Client: The target is a DUF632 domain-containing protein from Phaseolus angularis, the adzuki bean, and the sequence may be one domain of it. Target sequence: MEEYIEEQEERWRSMEFGERHHALVKQMKDHIAMQEEAVKHWKGSFSQLAMLANGAIEDVPKMVLDAEATTHFCNPPPEIMLFINHCKWLVGEMKAFIAQVRK
The binder is a minibinder of 76 residues. Starting design: MEEEEEEIEGETEEERLRRAARKFLEARIELYDQLKAILKYLKERGIASPEIEERIKRRIERNKRQIDFLISLLEA

The two are predicted to dock like this:
């Protein structure tokens, strides 16, 4: 183990300038490829989150209709209006998240 | 109101998406709390049908499970 490490250090030092440049470029390319793969993997996780957001956007109008039905579609009291307005705001937040994922 | 898309200097794409996901989580937690509050209000006043109350209860439970899933993804 110790001997192997020392040999790798000597190999690096003895490399000509062009070989060291090529080795550095390859190391940078490998690092970039590894980062791209990591981005691909957790973009999949955010796609799952976007699907959850889409489901919530579809369900929010149904929640609003349920709240409006409790007032027989007449002037809702302030508590019902607050809930309805919060639901509308939340749809905006969910759409904003989906937009971030799709960029 | 105009969308306020804050730019954070030096932020990576992953950091931006995680920040957006945390805002989404906050919105889902608020929905969960509002669903509980409206159910309590409707029960106290006796103004919702049993069918409406049951649908709200199911949404509360579903929202809680989705919040737990969101948290687990953000912590992974």
């Amino acid at each position: 183990m110790e001997e192997y490490i020392e040999e790798q250090e000597e190999r690096w030092r003895s490399m000509e300038f062009g070989e060291r440049h090529h080795a550095l470029v390859k190391q940078m390319k490998d690092h970039i490829a590894m980062q791209e793969e990591a981005v691909k993997h957790w973009k999949g996780s955010f796609s799952q989150l976007a699907m959850l957001a889409n489901g919530a956007i579809e369900d929010v109008p149904k929640m609003v209709l349920d709240a409006e039905a409790t007032t027989h579609f007449c002037n809702p009291p302030p508590e019902i209006m607050l809930f309805i307005n919060h639901c509308k705001w939340l749809v905006g937040e969910m759409k904003a998240f989906i937009a971030q994922v799709r960029k | 109101m105009e969308e306020e898309e804050e730019e954070i200097e030096g932020e990576t794409e992953e950091e931006r998406l995680r920040r957006a996901a945390r805002k989404f989580l906050e919105a889902r937690i608020e929905l969960y709390d509002q669903l509980k509050a409206i159910l309590k209000y409707l029960k106290e006043r006796g103004i919702a049908s049993p069918e409406i109350e049951e649908r709200i209860k199911r949404r509360i439970e579903r929202n809680k499970r989705q919040i737990d899933f969101l948290i687990s993804l953000l912590e992974a």
What does the binder sit against?

Consultant: Mostly against helices. The target offers a largely greasy surface: Trp42, Phe46, Leu49, Leu52 and Ala53, then Met63, Phe83, Leu90, Met94 and Phe97. Polar and charged residues lie among and around these, including Asp59, Asp66, Glu79, His86, Glu93 and Gln100. The binder covers this surface with two helices. Its helix 1 makes most of the contacts, and its helix 2 adds a smaller set around the target's Leu49, Leu52, Met63 and Asp66. Everything here, structures and outcomes alike, is computed; nothing has been measured.

Client: The first step is Phe24Pro, in the binder's helix 1. What is Phe24 doing?

Consultant: Its ring lies against Ala53, Met94 and Phe97 of the target, an oily patch. The mutation ranks about level with the starting design, so Phe24 stays. The model doesn't settle on a trustworthy placement for the proline version, so its contacts can't be read. Proline usually disrupts a helix and is smaller than phenylalanine, so the near-tie is not explained by anything visible here.

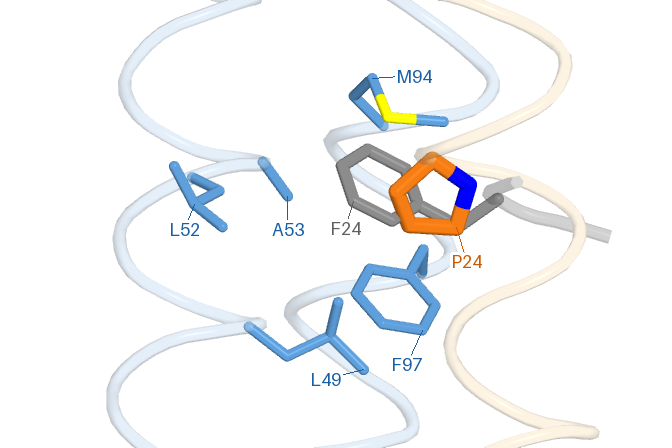
Phe24Pro, with the old side chain in gray, the new one in orange and the target's Leu49, Leu52, Ala53, Met94 and Phe97 in blue. These views use one predicted model apiece and draw its polar contacts as dashes; some don't hold up in repeat predictions, and the text doesn't count them.

Client: Next is Glu5Ser, in the loop before helix 1.

Consultant: Glu5 hydrogen-bonds to the target's Gln100, at the edge of the site. In silico, the change makes no real difference, and the glutamate is kept. Ser5 has no lasting contact with the target, and the binder's Glu30 also loses its packing against the target's His86. The likely reading is that a single polar contact at the edge contributes little to the predicted binding.

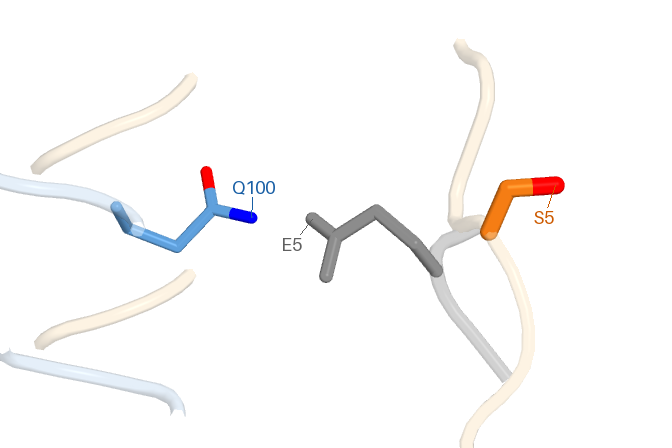
Glu5Ser beside the target's Gln100.

Client: Then Leu17Phe, in helix 1. One greasy side chain replaces another.

Consultant: Leu17 touches the target's Trp42, Phe46, Gln100 and Val101. The mutation is predicted to improve binding, and Phe17 is carried forward in the best design so far. The new ring packs on Trp42, Ser45, Phe46 and Leu49 of the target. Nearby, the binder's Arg16 gives up its hydrogen bond to the target's Gln100 and leans on Phe46 instead, while Phe24 gains Leu49. Two smaller contacts, from Ala20 to Gln100 and from Ala27 to Glu93, disappear. A larger, aromatic side chain probably suits this aromatic corner of the target better.

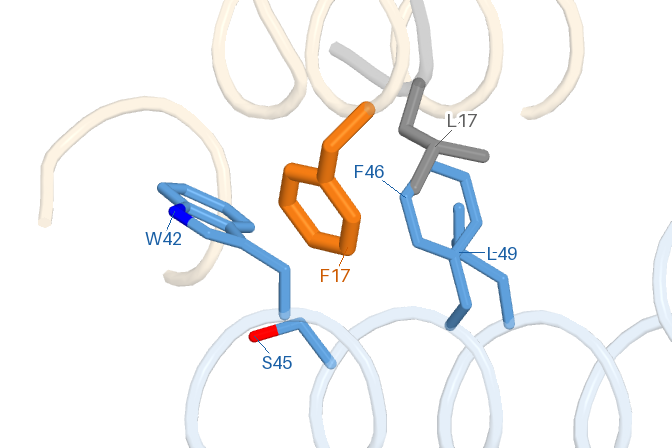
Leu17Phe, with the old binder laid onto the new pose, near the target's Trp42, Ser45, Phe46 and Leu49.

Client: The next step returns to that position with Phe17Ala. How much of the side chain matters?

Consultant: Phe17 covers the target's Trp42, Ser45, Phe46 and Leu49, and alanine keeps almost none of that surface. The variant scores far below the best design so far, and Phe17 remains. No dependable pose comes out of the model, so there are no new contacts to describe. The loss of size and greasy surface is the probable cause.

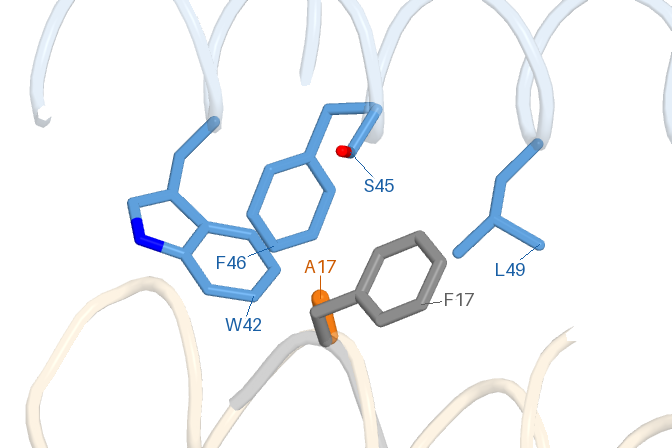
Phe17Ala, laid onto the earlier design's pose, with the target's Trp42, Ser45, Phe46 and Leu49.

Client: What about Phe17Lys, which keeps some length but brings a positive charge?

Consultant: The same four target residues, Trp42, Ser45, Phe46 and Leu49, are at stake. Lysine underperforms in silico and isn't adopted, though the drop is less severe than with alanine. Again the modelled complex is too uncertain to read. A charged end is likely a poor match for a mostly greasy, aromatic patch.

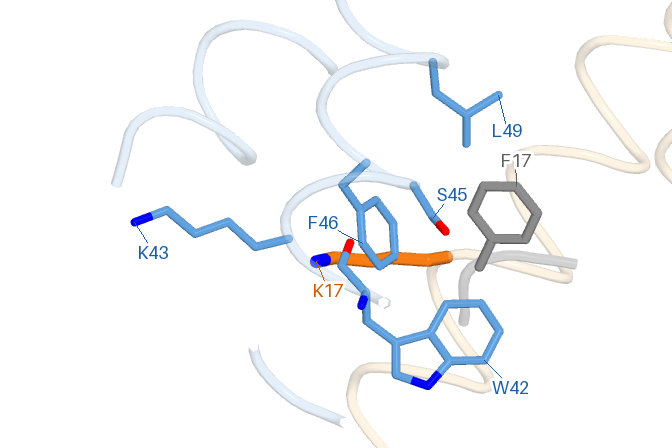
Phe17Lys, laid onto the earlier design's pose, with the target's Trp42, Lys43, Ser45, Phe46 and Leu49.

Client: And Phe17Tyr, which keeps the ring and adds a hydroxyl?

Consultant: The starting point is still Phe17 against the target's Trp42, Ser45, Phe46 and Leu49. Tyrosine comes out on a par with phenylalanine in the predictions, and the design is left as it was. Tyr17 touches exactly the same four target residues. It seems the aromatic ring does most of the work and the added hydroxyl is tolerated.

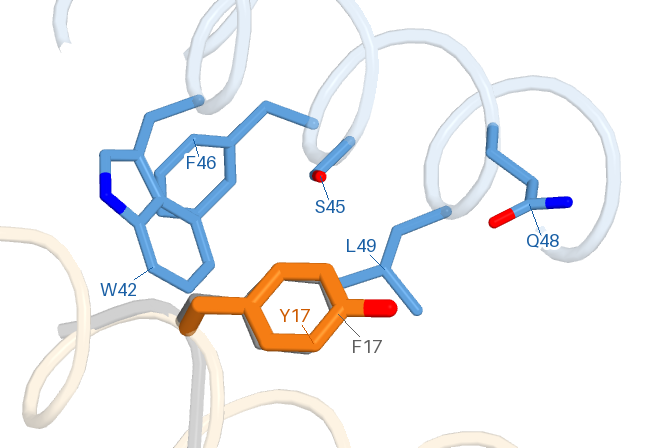
Phe17Tyr with the target's Trp42, Ser45, Phe46, Gln48 and Leu49.

Client: Back to position 24 with Phe24Ile, greasy but without a ring.

Consultant: In the best design so far, Phe24 packs on the target's Leu49, Ala53, Met94 and Phe97. Isoleucine is predicted to bind worse, so the phenylalanine stays. The model gives no reliable pose for it. Isoleucine is smaller and not aromatic, so it probably fills this patch less completely.

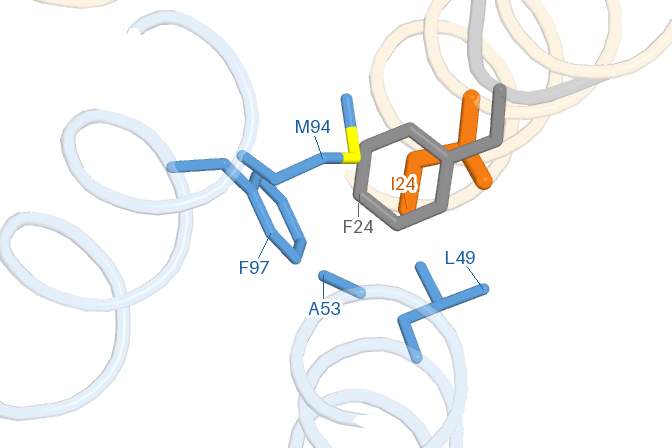
Phe24Ile with the target's Leu49, Ala53, Met94 and Phe97.

Client: Now Gln34Phe, further along helix 1. The target has a phenylalanine close by, doesn't it?

Consultant: It does. Gln34 packs on the target's Phe83 and hydrogen-bonds to its His86. Even so, the mutation is predicted to impair binding badly, and Gln34 is retained. The placement of the complex becomes unreliable, so the new ring's contacts are unknown. One plausible reason is that phenylalanine cannot replace the side chain's hydrogen bond to His86.

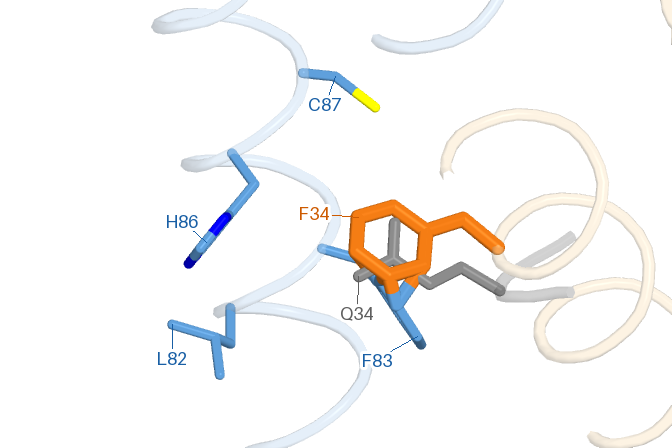
Gln34Phe with the target's Leu82, Phe83, His86 and Cys87.

Client: The next step moves to helix 2: Arg59Tyr. That gives up a positive charge near acidic residues.

Consultant: Arg59 forms salt bridges with the target's Asp59 and Asp66 and also packs on Lys62 and Met63. Despite that, tyrosine ranks far higher, and Tyr59 joins the best design so far. It packs on the target's Met63 and Asp66 and hydrogen-bonds to Asp66. In helix 1, the backbone of the binder's Ala27 now hydrogen-bonds to the target's His86, Ala27 also reaches Trp89, and Tyr41 touches Glu79; Leu31 loses Leu90. Perhaps tyrosine suits this mixed spot because it offers a greasy ring for Met63 and a polar group for Asp66, and it also takes a positive charge away from the target's Lys62.

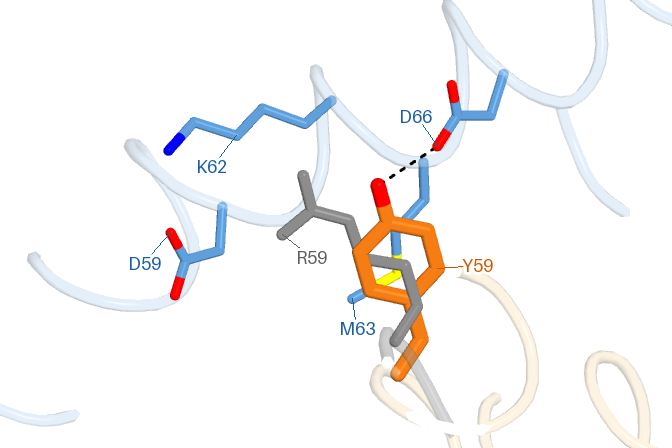
Arg59Tyr with the target's Asp59, Lys62, Met63 and Asp66.

Client: Then Glu30Asp, in helix 1. The charge is the same, and the side chain is one carbon shorter.

Consultant: Glu30 packs on the target's His86. The shorter version scores below the best design so far, and the glutamate is kept. Asp30 still touches His86, and the binder's Leu31 regains Leu90, but Ala27 loses Trp89 and Tyr41 loses Glu79. With the charge unchanged, the shorter reach is the likeliest culprit, though the contacts at position 30 itself look alike.

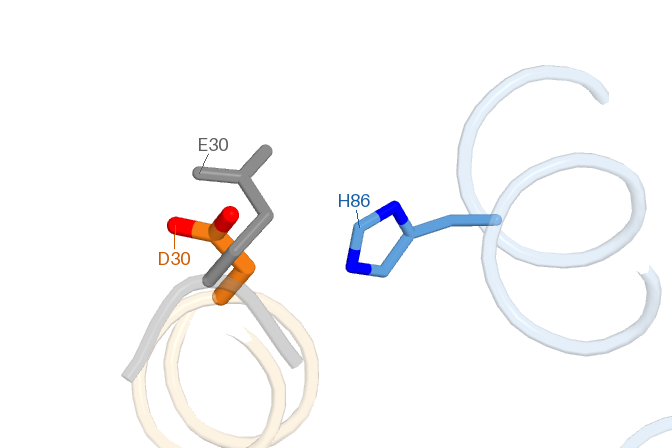
Glu30Asp beside the target's His86.

Client: Next, Leu70Tyr in helix 2. A tyrosine again, this time in place of a leucine.

Consultant: Leu70 packs on the target's Leu52. Tyrosine is predicted to bind worse and is set aside, even though it touches both Leu49 and Leu52. Other changes accompany it: the binder's Ala27 loses its contacts with the target's His86 and Trp89, Phe24 trades Ala53 for Glu93, and the binder's Glu6 comes close to the target's Glu93, which has the same charge. A bulkier, more polar side chain probably fits less well beside two leucines.

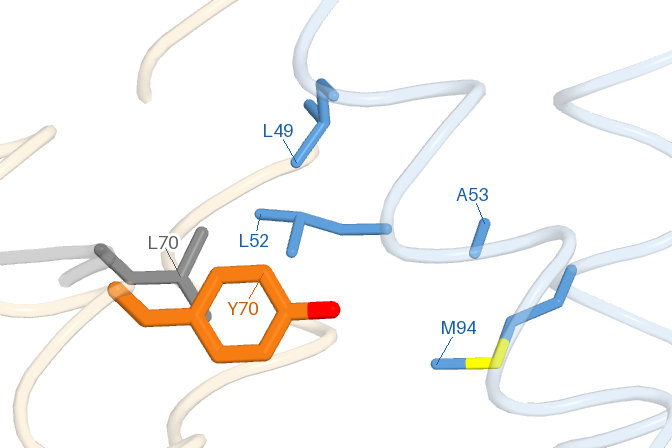
Leu70Tyr with the target's Leu49, Leu52, Ala53 and Met94.

Client: Arg16Trp comes next, right beside Phe17 in helix 1.

Consultant: Arg16 packs on the target's Phe46. The tryptophan version falls far below the best design so far in silico, so Arg16 remains. The binder shifts on the target, and Trp16 lands on Phe97, Gln100 and Val101. Phe24 loses Ala53, and Tyr41 loses Glu79. The large ring does find partners, but its bulk seems to be accommodated only by moving the binder, at the expense of other contacts.

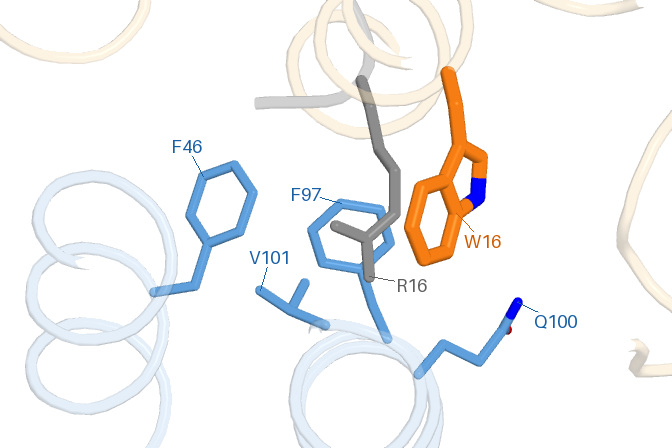
Arg16Trp with the target's Phe46, Phe97, Gln100 and Val101.

Client: Then Tyr41Arg, toward the far end of helix 1. With the target's Glu79 there, could a positive charge help?

Consultant: Tyr41 packs on Pro77, Glu79 and Ile80 of the target. Arginine does form a salt bridge with Glu79, yet it is predicted to impair binding severely, and the tyrosine is kept. The packing on Pro77 and Ile80 is gone, and the binder's Ile52 loses the target's Thr70. The new charge pair apparently doesn't make up for the lost aromatic surface.

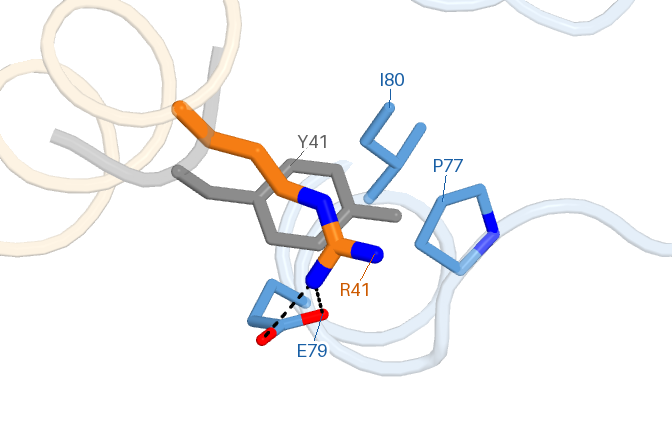
Tyr41Arg with the target's Pro77, Glu79 and Ile80.

Client: Position 24 once more, with Phe24Tyr. At position 17 the hydroxyl made no difference.

Consultant: Here Phe24 contacts Leu49, Leu52, Ala53, Met94 and Phe97 of the target, all of them greasy. Tyrosine underperforms by a wide margin in the predictions, and Phe24 stays. There is no dependable pose to inspect. A polar hydroxyl is probably unwelcome among so many nonpolar neighbors.

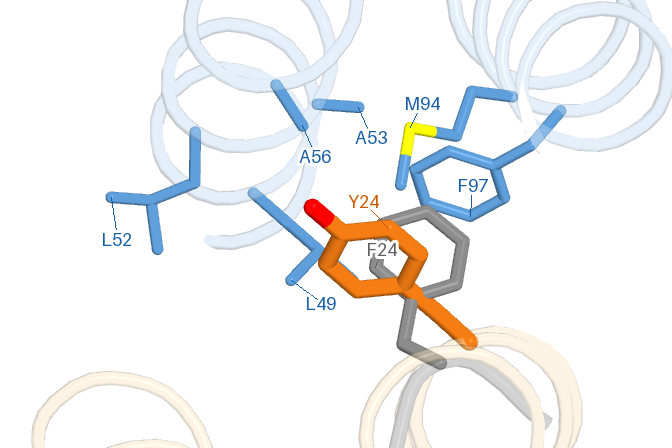
Phe24Tyr with the target's Leu49, Leu52, Ala53, Ala56, Met94 and Phe97.

Client: And Phe17Met, a long, flexible, greasy side chain?

Consultant: Phe17 still packs on the target's Trp42, Ser45, Phe46 and Leu49. Methionine ranks much lower, so it isn't taken up, and the model can't place the complex with confidence. Methionine is greasy but has no ring, which suggests that aromaticity matters here as well as greasiness.

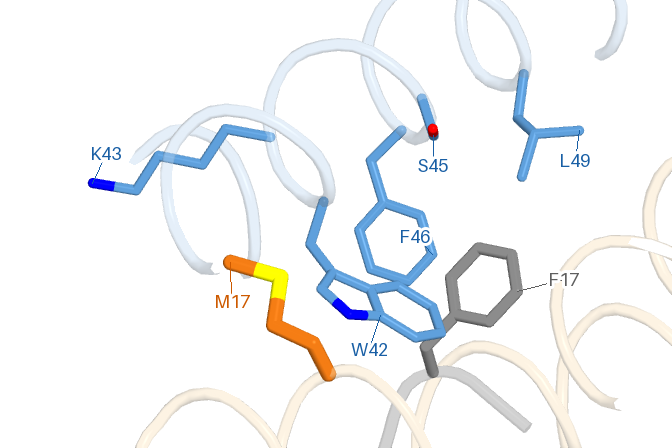
Phe17Met with the target's Trp42, Lys43, Ser45, Phe46 and Leu49.

Client: The next step is Gln34Lys, at the position where phenylalanine was tried.

Consultant: In the current design, Gln34 packs on the target's Phe83 and His86. Lysine outperforms it in silico, and Lys34 enters the best design so far. It keeps both contacts and adds Leu82, while the binder's Leu31 picks up Leu90. Lysine's longer carbon chain can cover more greasy surface while its end stays polar, which may be why it suits this spot.

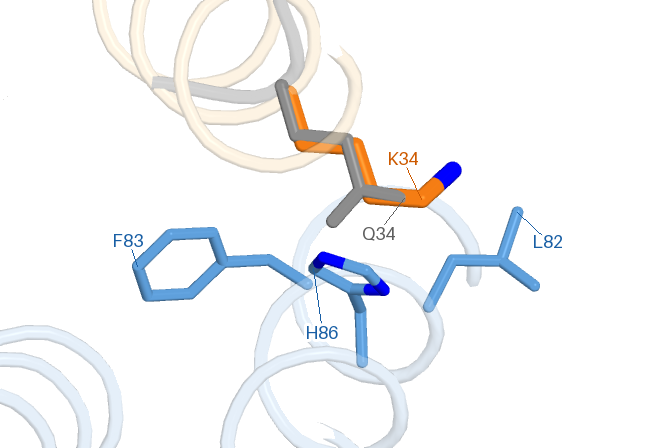
Gln34Lys with the target's Leu82, Phe83 and His86.

Client: Then Met1Glu, at the very start of the chain.

Consultant: Met1 has no stable contact with the target. The swap leaves the predicted ranking essentially unchanged, and the methionine is kept. Glu1 doesn't make a lasting contact either, so there is little at this position for a mutation to alter.

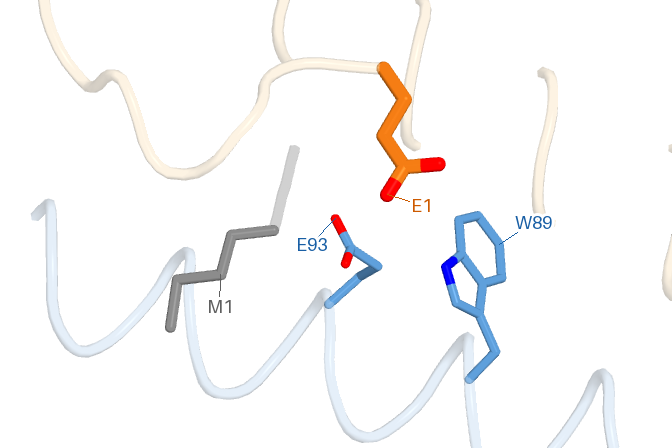
Met1Glu, with the old binder laid onto the new pose, near the target's Trp89 and Glu93.

Client: And Phe69Val, in helix 2?

Consultant: Phe69 packs on the target's Leu52. Valine performs about equally well in the predictions, and the design isn't updated. Val69 still touches Leu52, though the binder's Phe24 loses its own contact with that leucine. A smaller greasy side chain appears to be enough here.

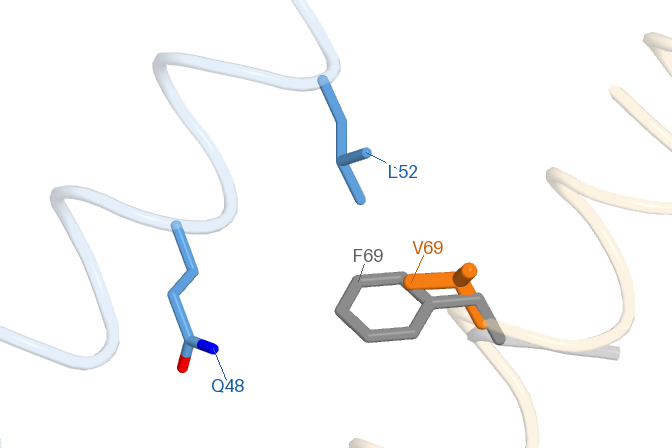
Phe69Val with the target's Gln48 and Leu52.

Client: Where does that leave the design?

Consultant: The overall best is the starting design with Leu17Phe/Arg59Tyr/Gln34Lys. It is predicted to bind far better than the start, and its modelled interface is confident. Whether it binds in reality is unknown. Final design: MEEEEEEIEGETEEERFRRAARKFLEARIELYDKLKAILKYLKERGIASPEIEERIKRYIERNKRQIDFLISLLEA

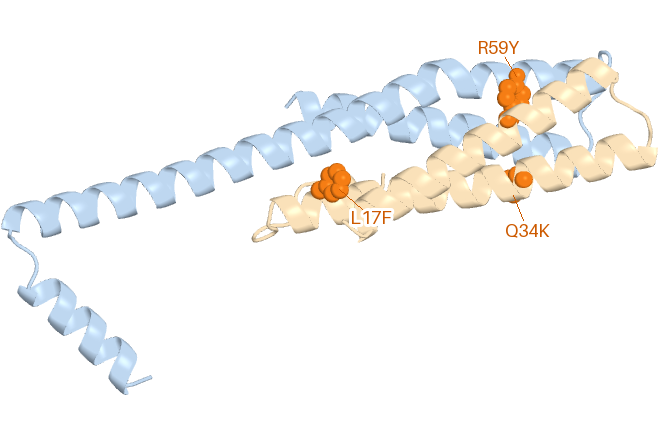
The whole final complex, with the target in pale blue, the binder in pale orange and the side chains that differ from the start as orange spheres.

Client: So what does this target want from a binder?

Consultant: The predictions favor a helix 1 with aromatic residues at chosen points. Position 17 needs a ring against the target's Trp42 and Phe46: phenylalanine and tyrosine rank alike, leucine ranks lower, and alanine, lysine and methionine all fall short. Position 24 favors phenylalanine over isoleucine and tyrosine in its oily pocket; proline's near-tie, seen only in the starting design, remains a puzzle. Position 41 favors tyrosine, since a salt bridge alone doesn't replace its packing.

Between those points, position 34 favors a long side chain with a polar end, lysine above glutamine, beside the target's Phe83 and His86, and phenylalanine is best avoided. Glutamate is preferred to the shorter aspartate at position 30, and arginine to a bulky tryptophan at position 16.

In helix 2, tyrosine at position 59 is the largest single gain, pairing with the target's Met63 and Asp66. Position 70 favors leucine over tyrosine, while position 69 accepts phenylalanine or valine. Positions 1 and 5 appear to matter little.

The broader lesson is to match each spot's character. The predictions favor rings where the target is aromatic, purely greasy side chains where its neighbors are all nonpolar, and polar ends where His86 or Asp66 is within reach. They count against adding charge at the expense of packing, and against adding bulk that pushes the binder out of place.